User: I have a phage protein from Phascolarctobacterium, possibly one domain of it, and a nanobody meant to bind it.
Target sequence: MAGLAKEFEQLGCWESATEEENIVIYGMDFEDEKVFIVFTDDMGKTPVDAKASLVAACYSEDDCFYWGKELENFAAWQHMCNEYKPGSSALLHALEVYELPKNKTK
Starting nanobody: QVQLQESGGGLVQAGGSLRLSCTASGRTSSIILTGWFRQAPGKEREFVATVLADGSSTDYADSVKGRFTISRDNAKNTVYLQMNSLKPEDTAVYYCAALAIRRGDGRSLSRYWGQGTQVTVSS

The two are predicted to dock like this:
């Protein structure tokens, strides 16, 4: 499966390199709330499969973790970004209240 | 920036149980997820289980689902792996890993590893 770099960019996300084995992460700033979101796959690596789970983590501008979410897949994020403006408080709220549609036990 | 210390490994008979612990220190507020990986002799390191730092989601490799449980103790900065119904094929070095924001680079993540703890399951 090809990577999702262009797809994240089209939704208004930035890309950031990491120091670990060519791992790239994606993210979005929410300036009014003074937080940013980073996206990884379910193992903390680059999201490359649009059908796999997507992990979103919210951090303060001082790099403290606030909360995390498991999104069903890339389409879940895409749907939110189609309804709310990138970087908007409405988009951040939609992500924060997101619940997985499947009732699988952990 | 983040240091991890594993404990709880050992020798156990098939069908038995062990509980692994991973205690984090340093910039623990920057951790997004903590998990367990394992590596058996002659094999590549493989994912076992992970948990988000707020406990909101867990994930497991198919080979351990239903037998292993990952959990957190918020007060101790400690993540546990309860391993039940152990099989000889679970024999491996188990590594704790944490994914965290790297200090001094506000948009970069790093994965920090423990030194590993040996689990040996005899038949």
């Amino acid at each position: 499966m090809a990577g999702l770099a262009k797809e994240f960019e089209q939704l208004g996300c930035w890309e950031s390199a990491t120091e670990e084995e060519n791992i790239v992460i994606y993210g979005m700033d929410f300036e009014d709330e003074k937080v940013f979101i980073v996206f990884t796959d379910d193992m903390g690596k680059t999201p490359v499969d649009a059908k796999a789970s997507l992990v979103a983590a919210c951090y303060s501008e001082d790099d403290c973790f606030y909360w995390g979410k498991e999104l069903e897949n890339f389409a879940a994020w895409q749907h939110m970004c189609n309804e709310y403006k990138p970087g908007s408080s409405a988009l951040l709220h939609a992500l924060e209240v997101y619940e997985l549609p499947k009732n699988k036990t952990k | 920036q983040v240091q991890l210390q594993e404990s709880g490994g050992g020798l156990v008979q098939a069908g038995g149980s062990l509980r692994l612990s991973c205690t984090a220190s340093g910039r623990t507020s920057s951790i997004i997820l903590t998990g367990w990986f394992r590596q058996a002799p002659g094999k590549e390191r493989e994912f076992v289980a992970t948990v988000l730092a707020d406990g909101s989601s867990t994930d497991y490799a198919d080979s351990v689902k239903g037998r292993f449980t990952i959990s957190r103790d918020n007060a101790k900065n400690t993540v546990y792996l309860q391993m039940n119904s152990l099989k000889p094929e679970d024999t491996a070095v188990y590594y704790c890993a944490a994914l965290a924001i790297r200090r001094g680079d506000g948009r970069s993540l790093s994965r920090y590893w423990g030194q590993g703890t040996q689990v040996t399951v005899s038949s």
What does the nanobody face on this target?

Expert: It faces a surface built mostly from strands. Its middle is greasy and aromatic, with target residues I25, F36, V38, A57, Y59 and F65. Around this lie acids (E19, E20, D29, D42, E61, D62, D63 and E70) and a few lysines (K45, K69, K106). Binder numbers here simply count along the chain. The structures and the effects I describe are all computed by a structural model: likely, but not verified by experiment. The starting design is the first reference, and a change is carried forward only if it is predicted to improve on the reference.

User: First step: does L52→R, in CDR2, hurt the binder's binding?

Expert: Yes, it is predicted to hurt binding, so the reference stays. L52 rests against target residues G68 and K69. With arginine there, the model no longer finds a reliable placement. A likely reason is that a positive charge replaces a greasy side chain beside the target's own lysine.

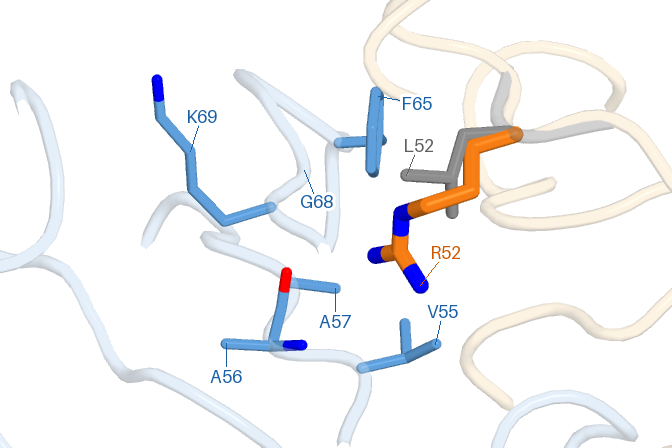
L52→R, with the old side chain in gray, the new one in orange and target residues including F65, G68 and K69 in blue, laid onto the reference's pose. Here and below, any dashes link polar atoms that lie close in one sampled model; the description keeps to bonds found in a majority of the models.

User: Next, three CDR3 changes together, L99→F/I101→S/L109→Y. Is binding lower or higher?

Expert: Lower, by prediction, and the reference is kept. In the reference, L99 touches target G44, I101 sits among F36, Y59 and D63, and L109 meets I25. None of the three replacements is placed with confidence. Small, polar serine probably suits the greasy surroundings of 101 poorly, but the changes came together, so the loss can't be pinned on any one.

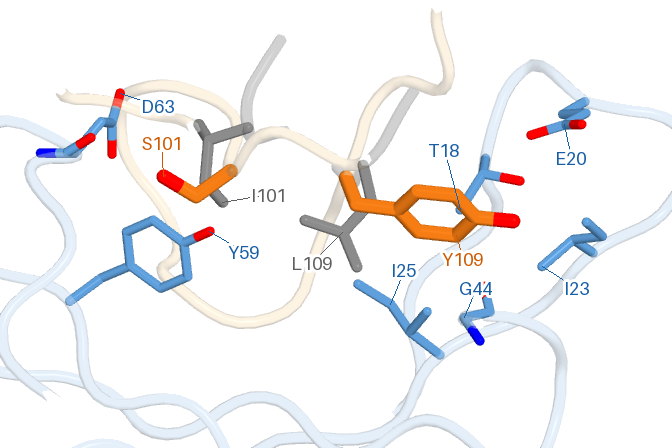
I101→S and L109→Y laid onto the reference's pose, near target residues I25, G44, Y59 and D63.

User: Explain how R102→H, also in CDR3, changes binding to the target.

Expert: It is expected to leave binding essentially as is, so the reference doesn't change. R102 forms a salt bridge with target E19, while H102 keeps contact with E19 through a hydrogen bond. Nearby, R103 gains a salt bridge with D63, but I32 loses its backbone hydrogen bond to Y59. These gains and losses may roughly cancel.

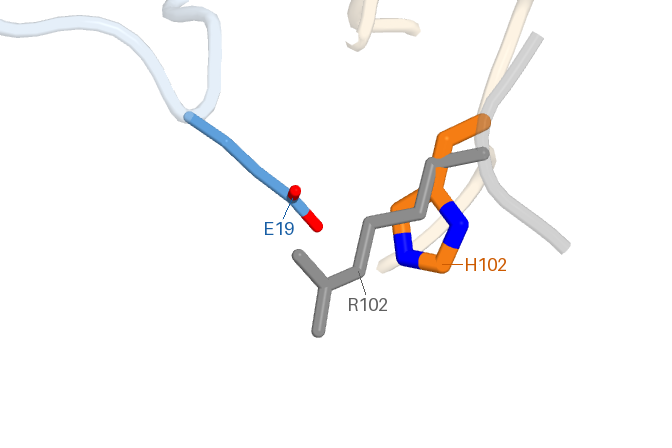
R102→H beside target residue E19.

User: Now D54→M/R102→H/R107→N, one change in CDR2 and two in CDR3. Does this hurt binding?

Expert: Yes, the model predicts weaker binding, and the reference stands. D54 touches target F65 and its side chain hydrogen-bonds to the backbone of G68. R102 pairs with E19, and R107 forms a salt bridge with D29 while lying against W14. All three new residues lack a dependable pose. R102→H was neutral alone, so the trouble probably involves one or both of the others: methionine can't replace aspartate's polar bond, and asparagine lacks arginine's charge.

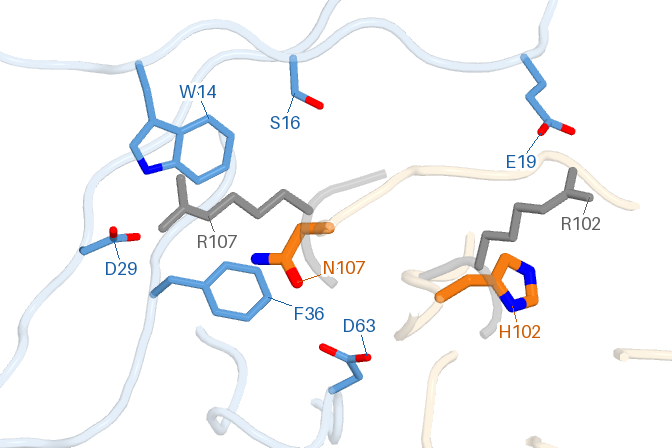
R102→H and R107→N laid onto the reference's pose, near target residues W14, E19, D29 and D63.

User: Take S30→Y in CDR1. Is binding lower or higher after it?

Expert: Lower, according to the prediction; the reference remains. S30 uses its backbone, not its side chain, to hydrogen-bond with target Y59. The model can't place Y30 reliably. Tyrosine's much greater bulk may disturb that close backbone approach, though this is only an inference.

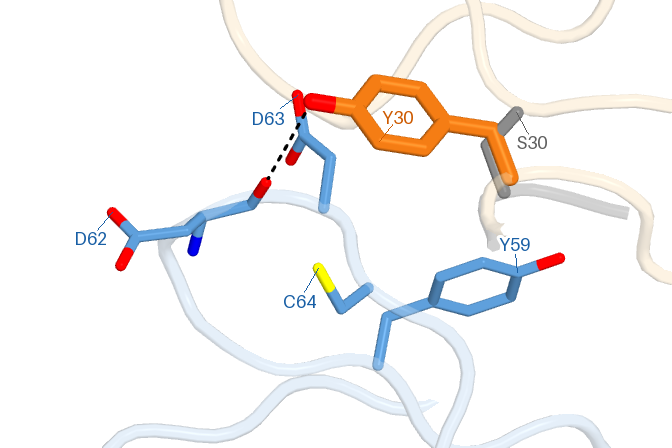
S30→Y near target residues Y59, D62, D63 and C64.

User: What does R111→G in CDR3 do to binding?

Expert: It is predicted to erode binding, so it isn't carried forward. R111 does several jobs in the reference: a salt bridge with target E20, and side-chain hydrogen bonds to the backbone of M43 and G44. Glycine has no side chain to do any of them, which plausibly explains the loss. The model has no trustworthy pose for the variant.

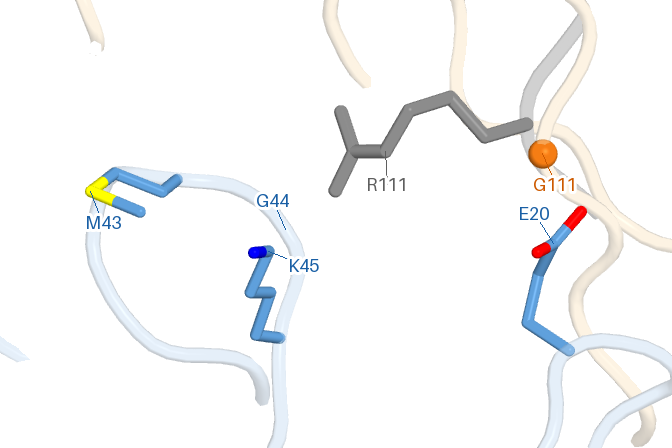
R111→G near target residues E20, M43, G44 and K45.

User: Does D54→W, at the CDR2 position we met earlier, hurt binding?

Expert: Yes, binding is predicted to weaken, and the reference holds. D54 combines contact with target F65 and a hydrogen bond to the backbone of G68. Tryptophan could in principle enjoy F65, but it can't supply the carboxylate that makes this bond. That missing partner, along with the added bulk, is a reasonable explanation, although W54's position is itself uncertain.

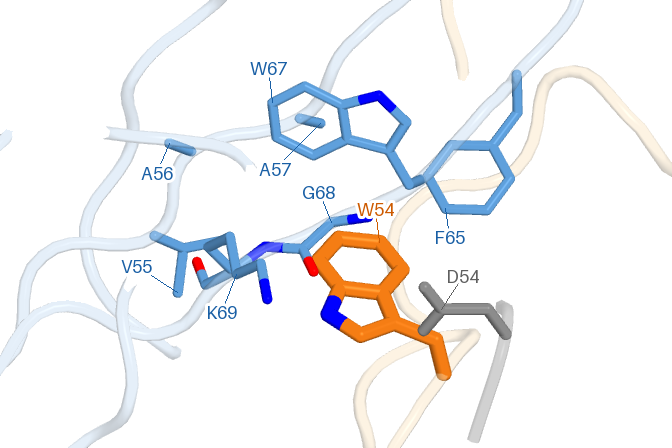
D54→W near target residues F65, W67, G68 and K69.

User: And S56→Y, also in CDR2: lower or higher binding?

Expert: Lower, in the model's estimate; the reference is unchanged. S56 is a small residue whose side chain hydrogen-bonds to the backbone of target G68. Tyrosine also carries a hydroxyl, but on a far larger side chain, so it may not fit where serine does. Its modelled placement is not dependable.

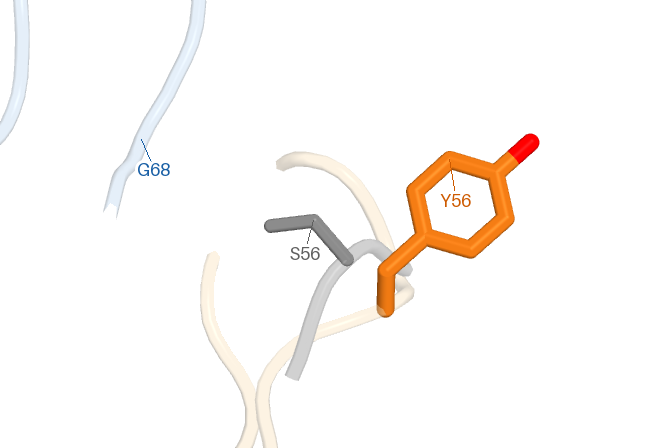
S56→Y beside target residue G68.

User: Explain briefly how G106→F in CDR3 changes binding.

Expert: It is computed to leave binding about the same, so the reference carries on without it. G106 only grazes target F36 and D63. F106 makes fuller contact with F36 and also reaches E61. An aromatic neighbour suits F36, but an acid offers a greasy ring little, which may be why the extra contact brings no clear gain.

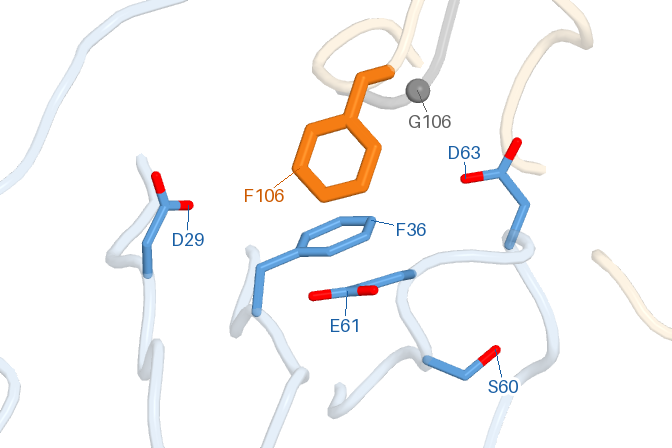
G106→F near target residues D29, F36, E61 and D63.

User: Back to CDR2 with L52→S. Does it hurt binding?

Expert: Yes, it is predicted to hurt, and the reference keeps its leucine. L52 covers target G68 and K69; serine is smaller and polar, and the model gives it no firm position. Arginine failed here too. What the two replacements share is the loss of leucine's greasy surface, so that surface is probably what matters.

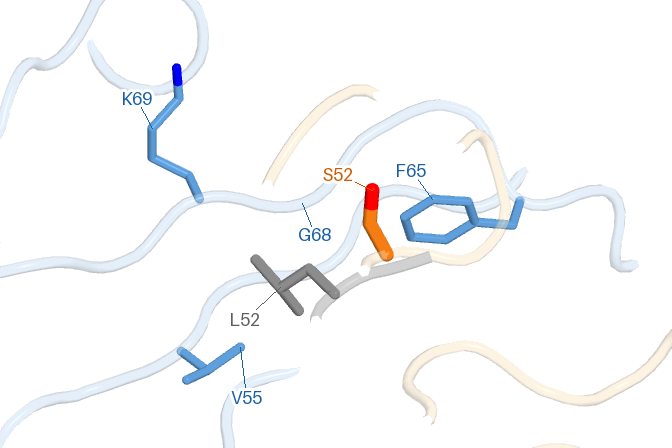
L52→S near target residues V55, F65, G68 and K69.

User: What about T58→E, again in CDR2? Is binding lower or higher?

Expert: Neither; it is predicted to be essentially the same, and the reference stays. T58 lies at the edge of contact with target E70 and K106. In the variant, residue 58 gains a backbone hydrogen bond to K106. The new acid might welcome the lysine but not nearby E70, which could leave little net benefit.

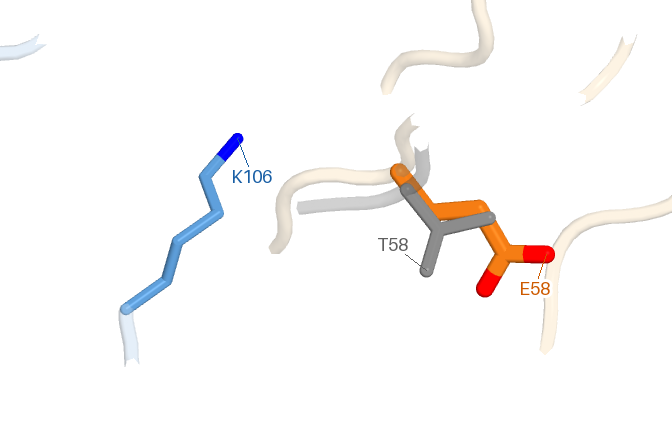
T58→E beside target residue K106.

User: Explain what I101→F in CDR3 does to binding.

Expert: It is predicted to improve binding, and F101 joins the reference. I101 touches target F36, Y59 and D63; F101 touches F36, V38 and Y59 instead. Swapping an acid for a greasy neighbour, with a ring facing other rings, is a plausible source of the gain. It comes despite two lost backbone hydrogen bonds, from I32 to Y59 and from R107 to S16.

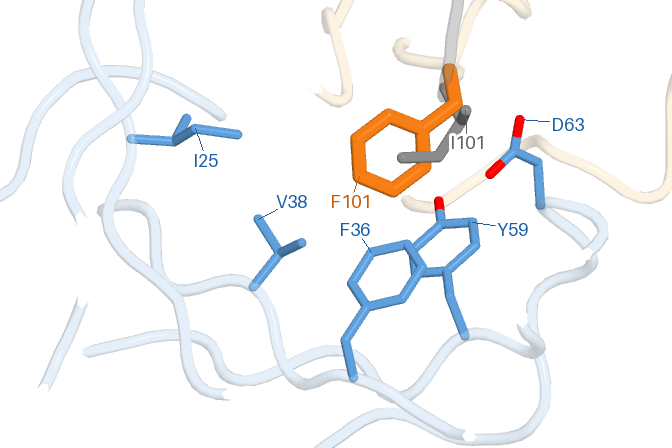
I101→F among target residues I25, F36, V38, Y59 and D63.

User: With F101 in place, does I32→F in CDR1 hurt binding?

Expert: No, it helps, and the predicted gain is large. F32 enters the reference. I32 now sits against target A57 and F65, while F32 reaches T40, A57, Y59 and F65. The larger aromatic side chain probably fills this greasy patch better. Other contacts appear as well: L33 meets M43, and F101 gains W14 and a backbone hydrogen bond to Y59.

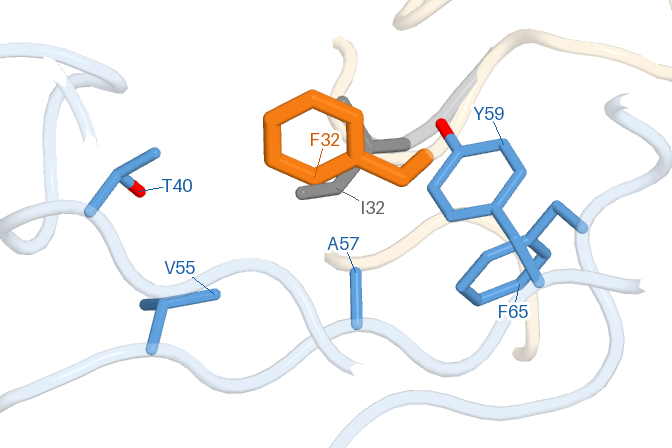
I32→F among target residues T40, V55, A57, Y59 and F65.

User: On this new reference, is binding lower or higher after R102→Q?

Expert: Neither; the prediction is essentially unchanged, so the reference keeps R102. In this reference R102 no longer pairs with target E19 and only brushes D63, and Q102 does much the same. Losing the charge probably costs little because it wasn't engaged. Elsewhere, S108 gains a hydrogen bond to E19 while F101 loses its contact with W14.

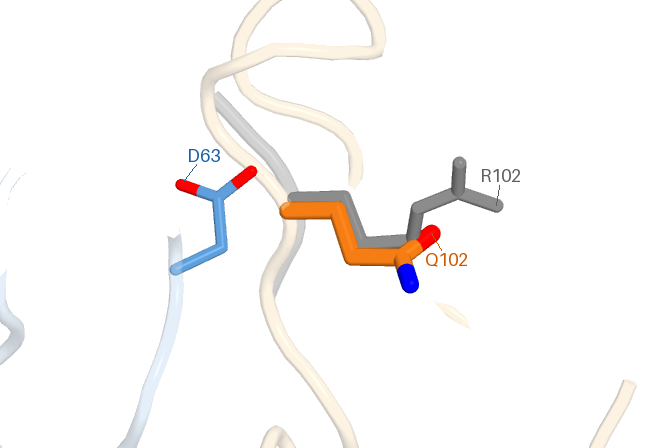
R102→Q beside target residue D63.

User: Explain briefly how D54→I/L99→W/S108→I, spanning CDR2 and CDR3, changes binding.

Expert: It is predicted to erode binding badly, and the reference is retained. D54 touches target F65 and W67 and hydrogen-bonds to the backbone of G68; L99 meets G44; S108 sits loosely near A17 and E19. None of the new side chains has a credible pose. Isoleucine can't make D54's hydrogen bond, a likely contributor, but the shares of the three changes can't be separated.

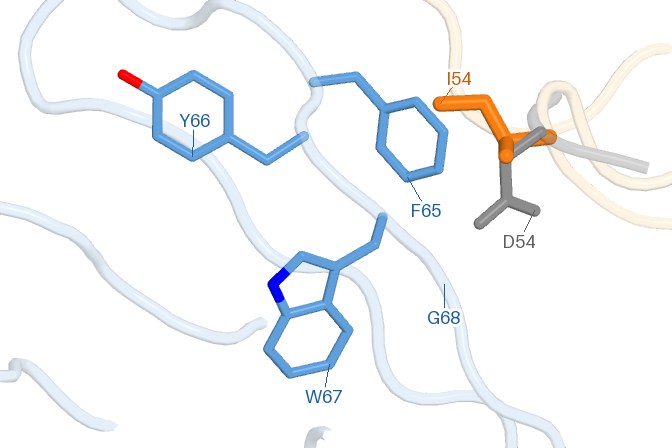
D54→I laid onto the reference's pose, near target residues F65, Y66, W67 and G68.

User: Does A100→W in CDR3 hurt binding?

Expert: Yes, weaker binding is predicted, and the reference stays. The contacts don't explain it: A100 and W100 both touch target Y59 only lightly, and T50 even gains a hydrogen bond to the backbone of D42. Tryptophan's bulk may carry a cost that the contacts don't show.

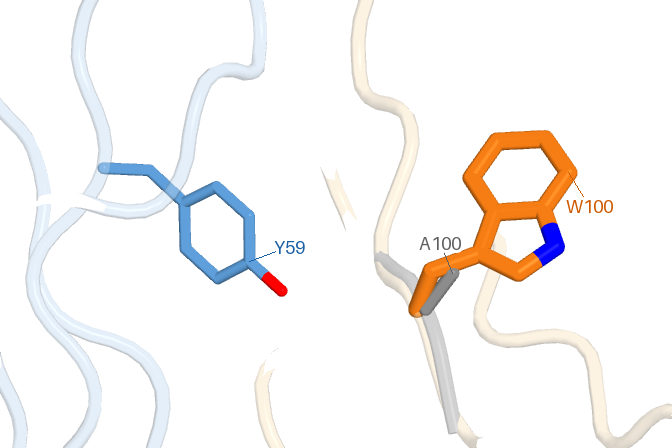
A100→W beside target residue Y59.

User: Now L99→I/R102→Q/G104→R, all in CDR3. Is binding lower or higher?

Expert: Higher, by prediction, and all three changes enter the reference. G104 has only a backbone hydrogen bond to target D63. R104 keeps it and adds a salt bridge with D62, a sensible match for an acidic stretch. Q102 now sits firmly against D63, while I99 touches M43 and G44 more lightly than L99 touched G44. Some contacts vanish, including F101 with W14 and a hydrogen bond from S110 to E19. R102→Q was neutral alone, but the gain still can't be assigned to R104 by itself.

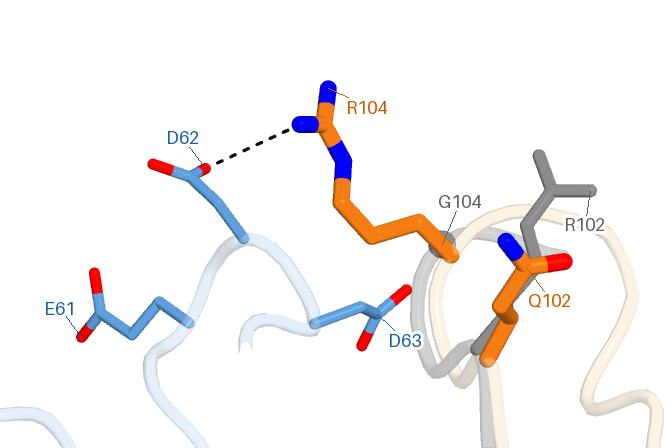
R102→Q and G104→R near target residues E61, D62 and D63.

User: Where does that leave the design?

Expert: That was the last step, so this reference is the best design overall. It carries I32→F, L99→I, I101→F, R102→Q and G104→R, and is predicted to bind far better than the start.
Final nanobody: QVQLQESGGGLVQAGGSLRLSCTASGRTSSIFLTGWFRQAPGKEREFVATVLADGSSTDYADSVKGRFTISRDNAKNTVYLQMNSLKPEDTAVYYCAAIAFQRRDGRSLSRYWGQGTQVTVSS

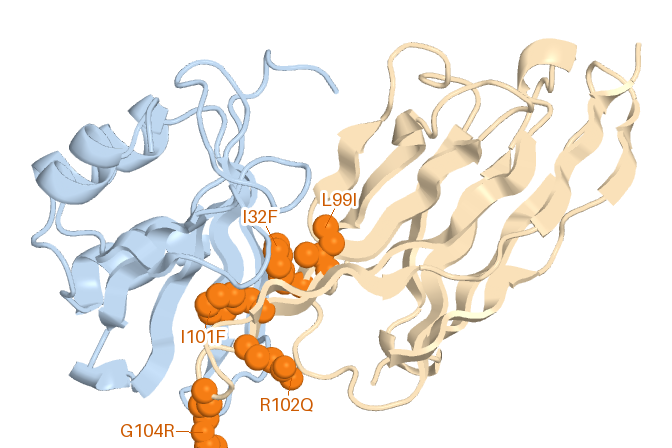
The whole final complex, with the target in pale blue, the binder in pale orange and the side chains that differ from the start as orange spheres.

User: So what does this target want from a binder?

Expert: The predictions favor aromatic side chains at the greasy centre. F32 covers target T40, V55, A57, Y59 and F65, and F101 covers I25, F36, V38 and Y59. Each phenylalanine beat isoleucine when changed alone.

At the CDR2 edge, they favor keeping what is there. Position 52 needs a greasy side chain against G68 and K69, as both arginine and serine lost. D54 and S56 hydrogen-bond to the backbone of G68. Tryptophan failed at 54 on its own, methionine and isoleucine only in losing groups, and tyrosine failed at 56. In CDR1, S30 is best left small, since tyrosine lost there.

Around the rim, arginines suit the target's acids. R111 serves E20 and the backbone of M43 and G44, and glycine there lost. R104 pairs with D62, though its benefit was seen only alongside two other changes. In the final model R103 pairs with D29, a role R107 had at the start; position 103 itself was never varied.

Some positions are forgiving: 102 accepts histidine or glutamine, 106 accepts phenylalanine and 58 accepts glutamate, each with little predicted effect alone. Position 99 is less clear, because it was only ever changed in groups.

What to avoid is bulk added without a clear partner, as with tryptophan at 100, and the loss of a polar group that already holds the target's backbone. More contact isn't enough by itself: the predictions favor contacts whose chemistry matches.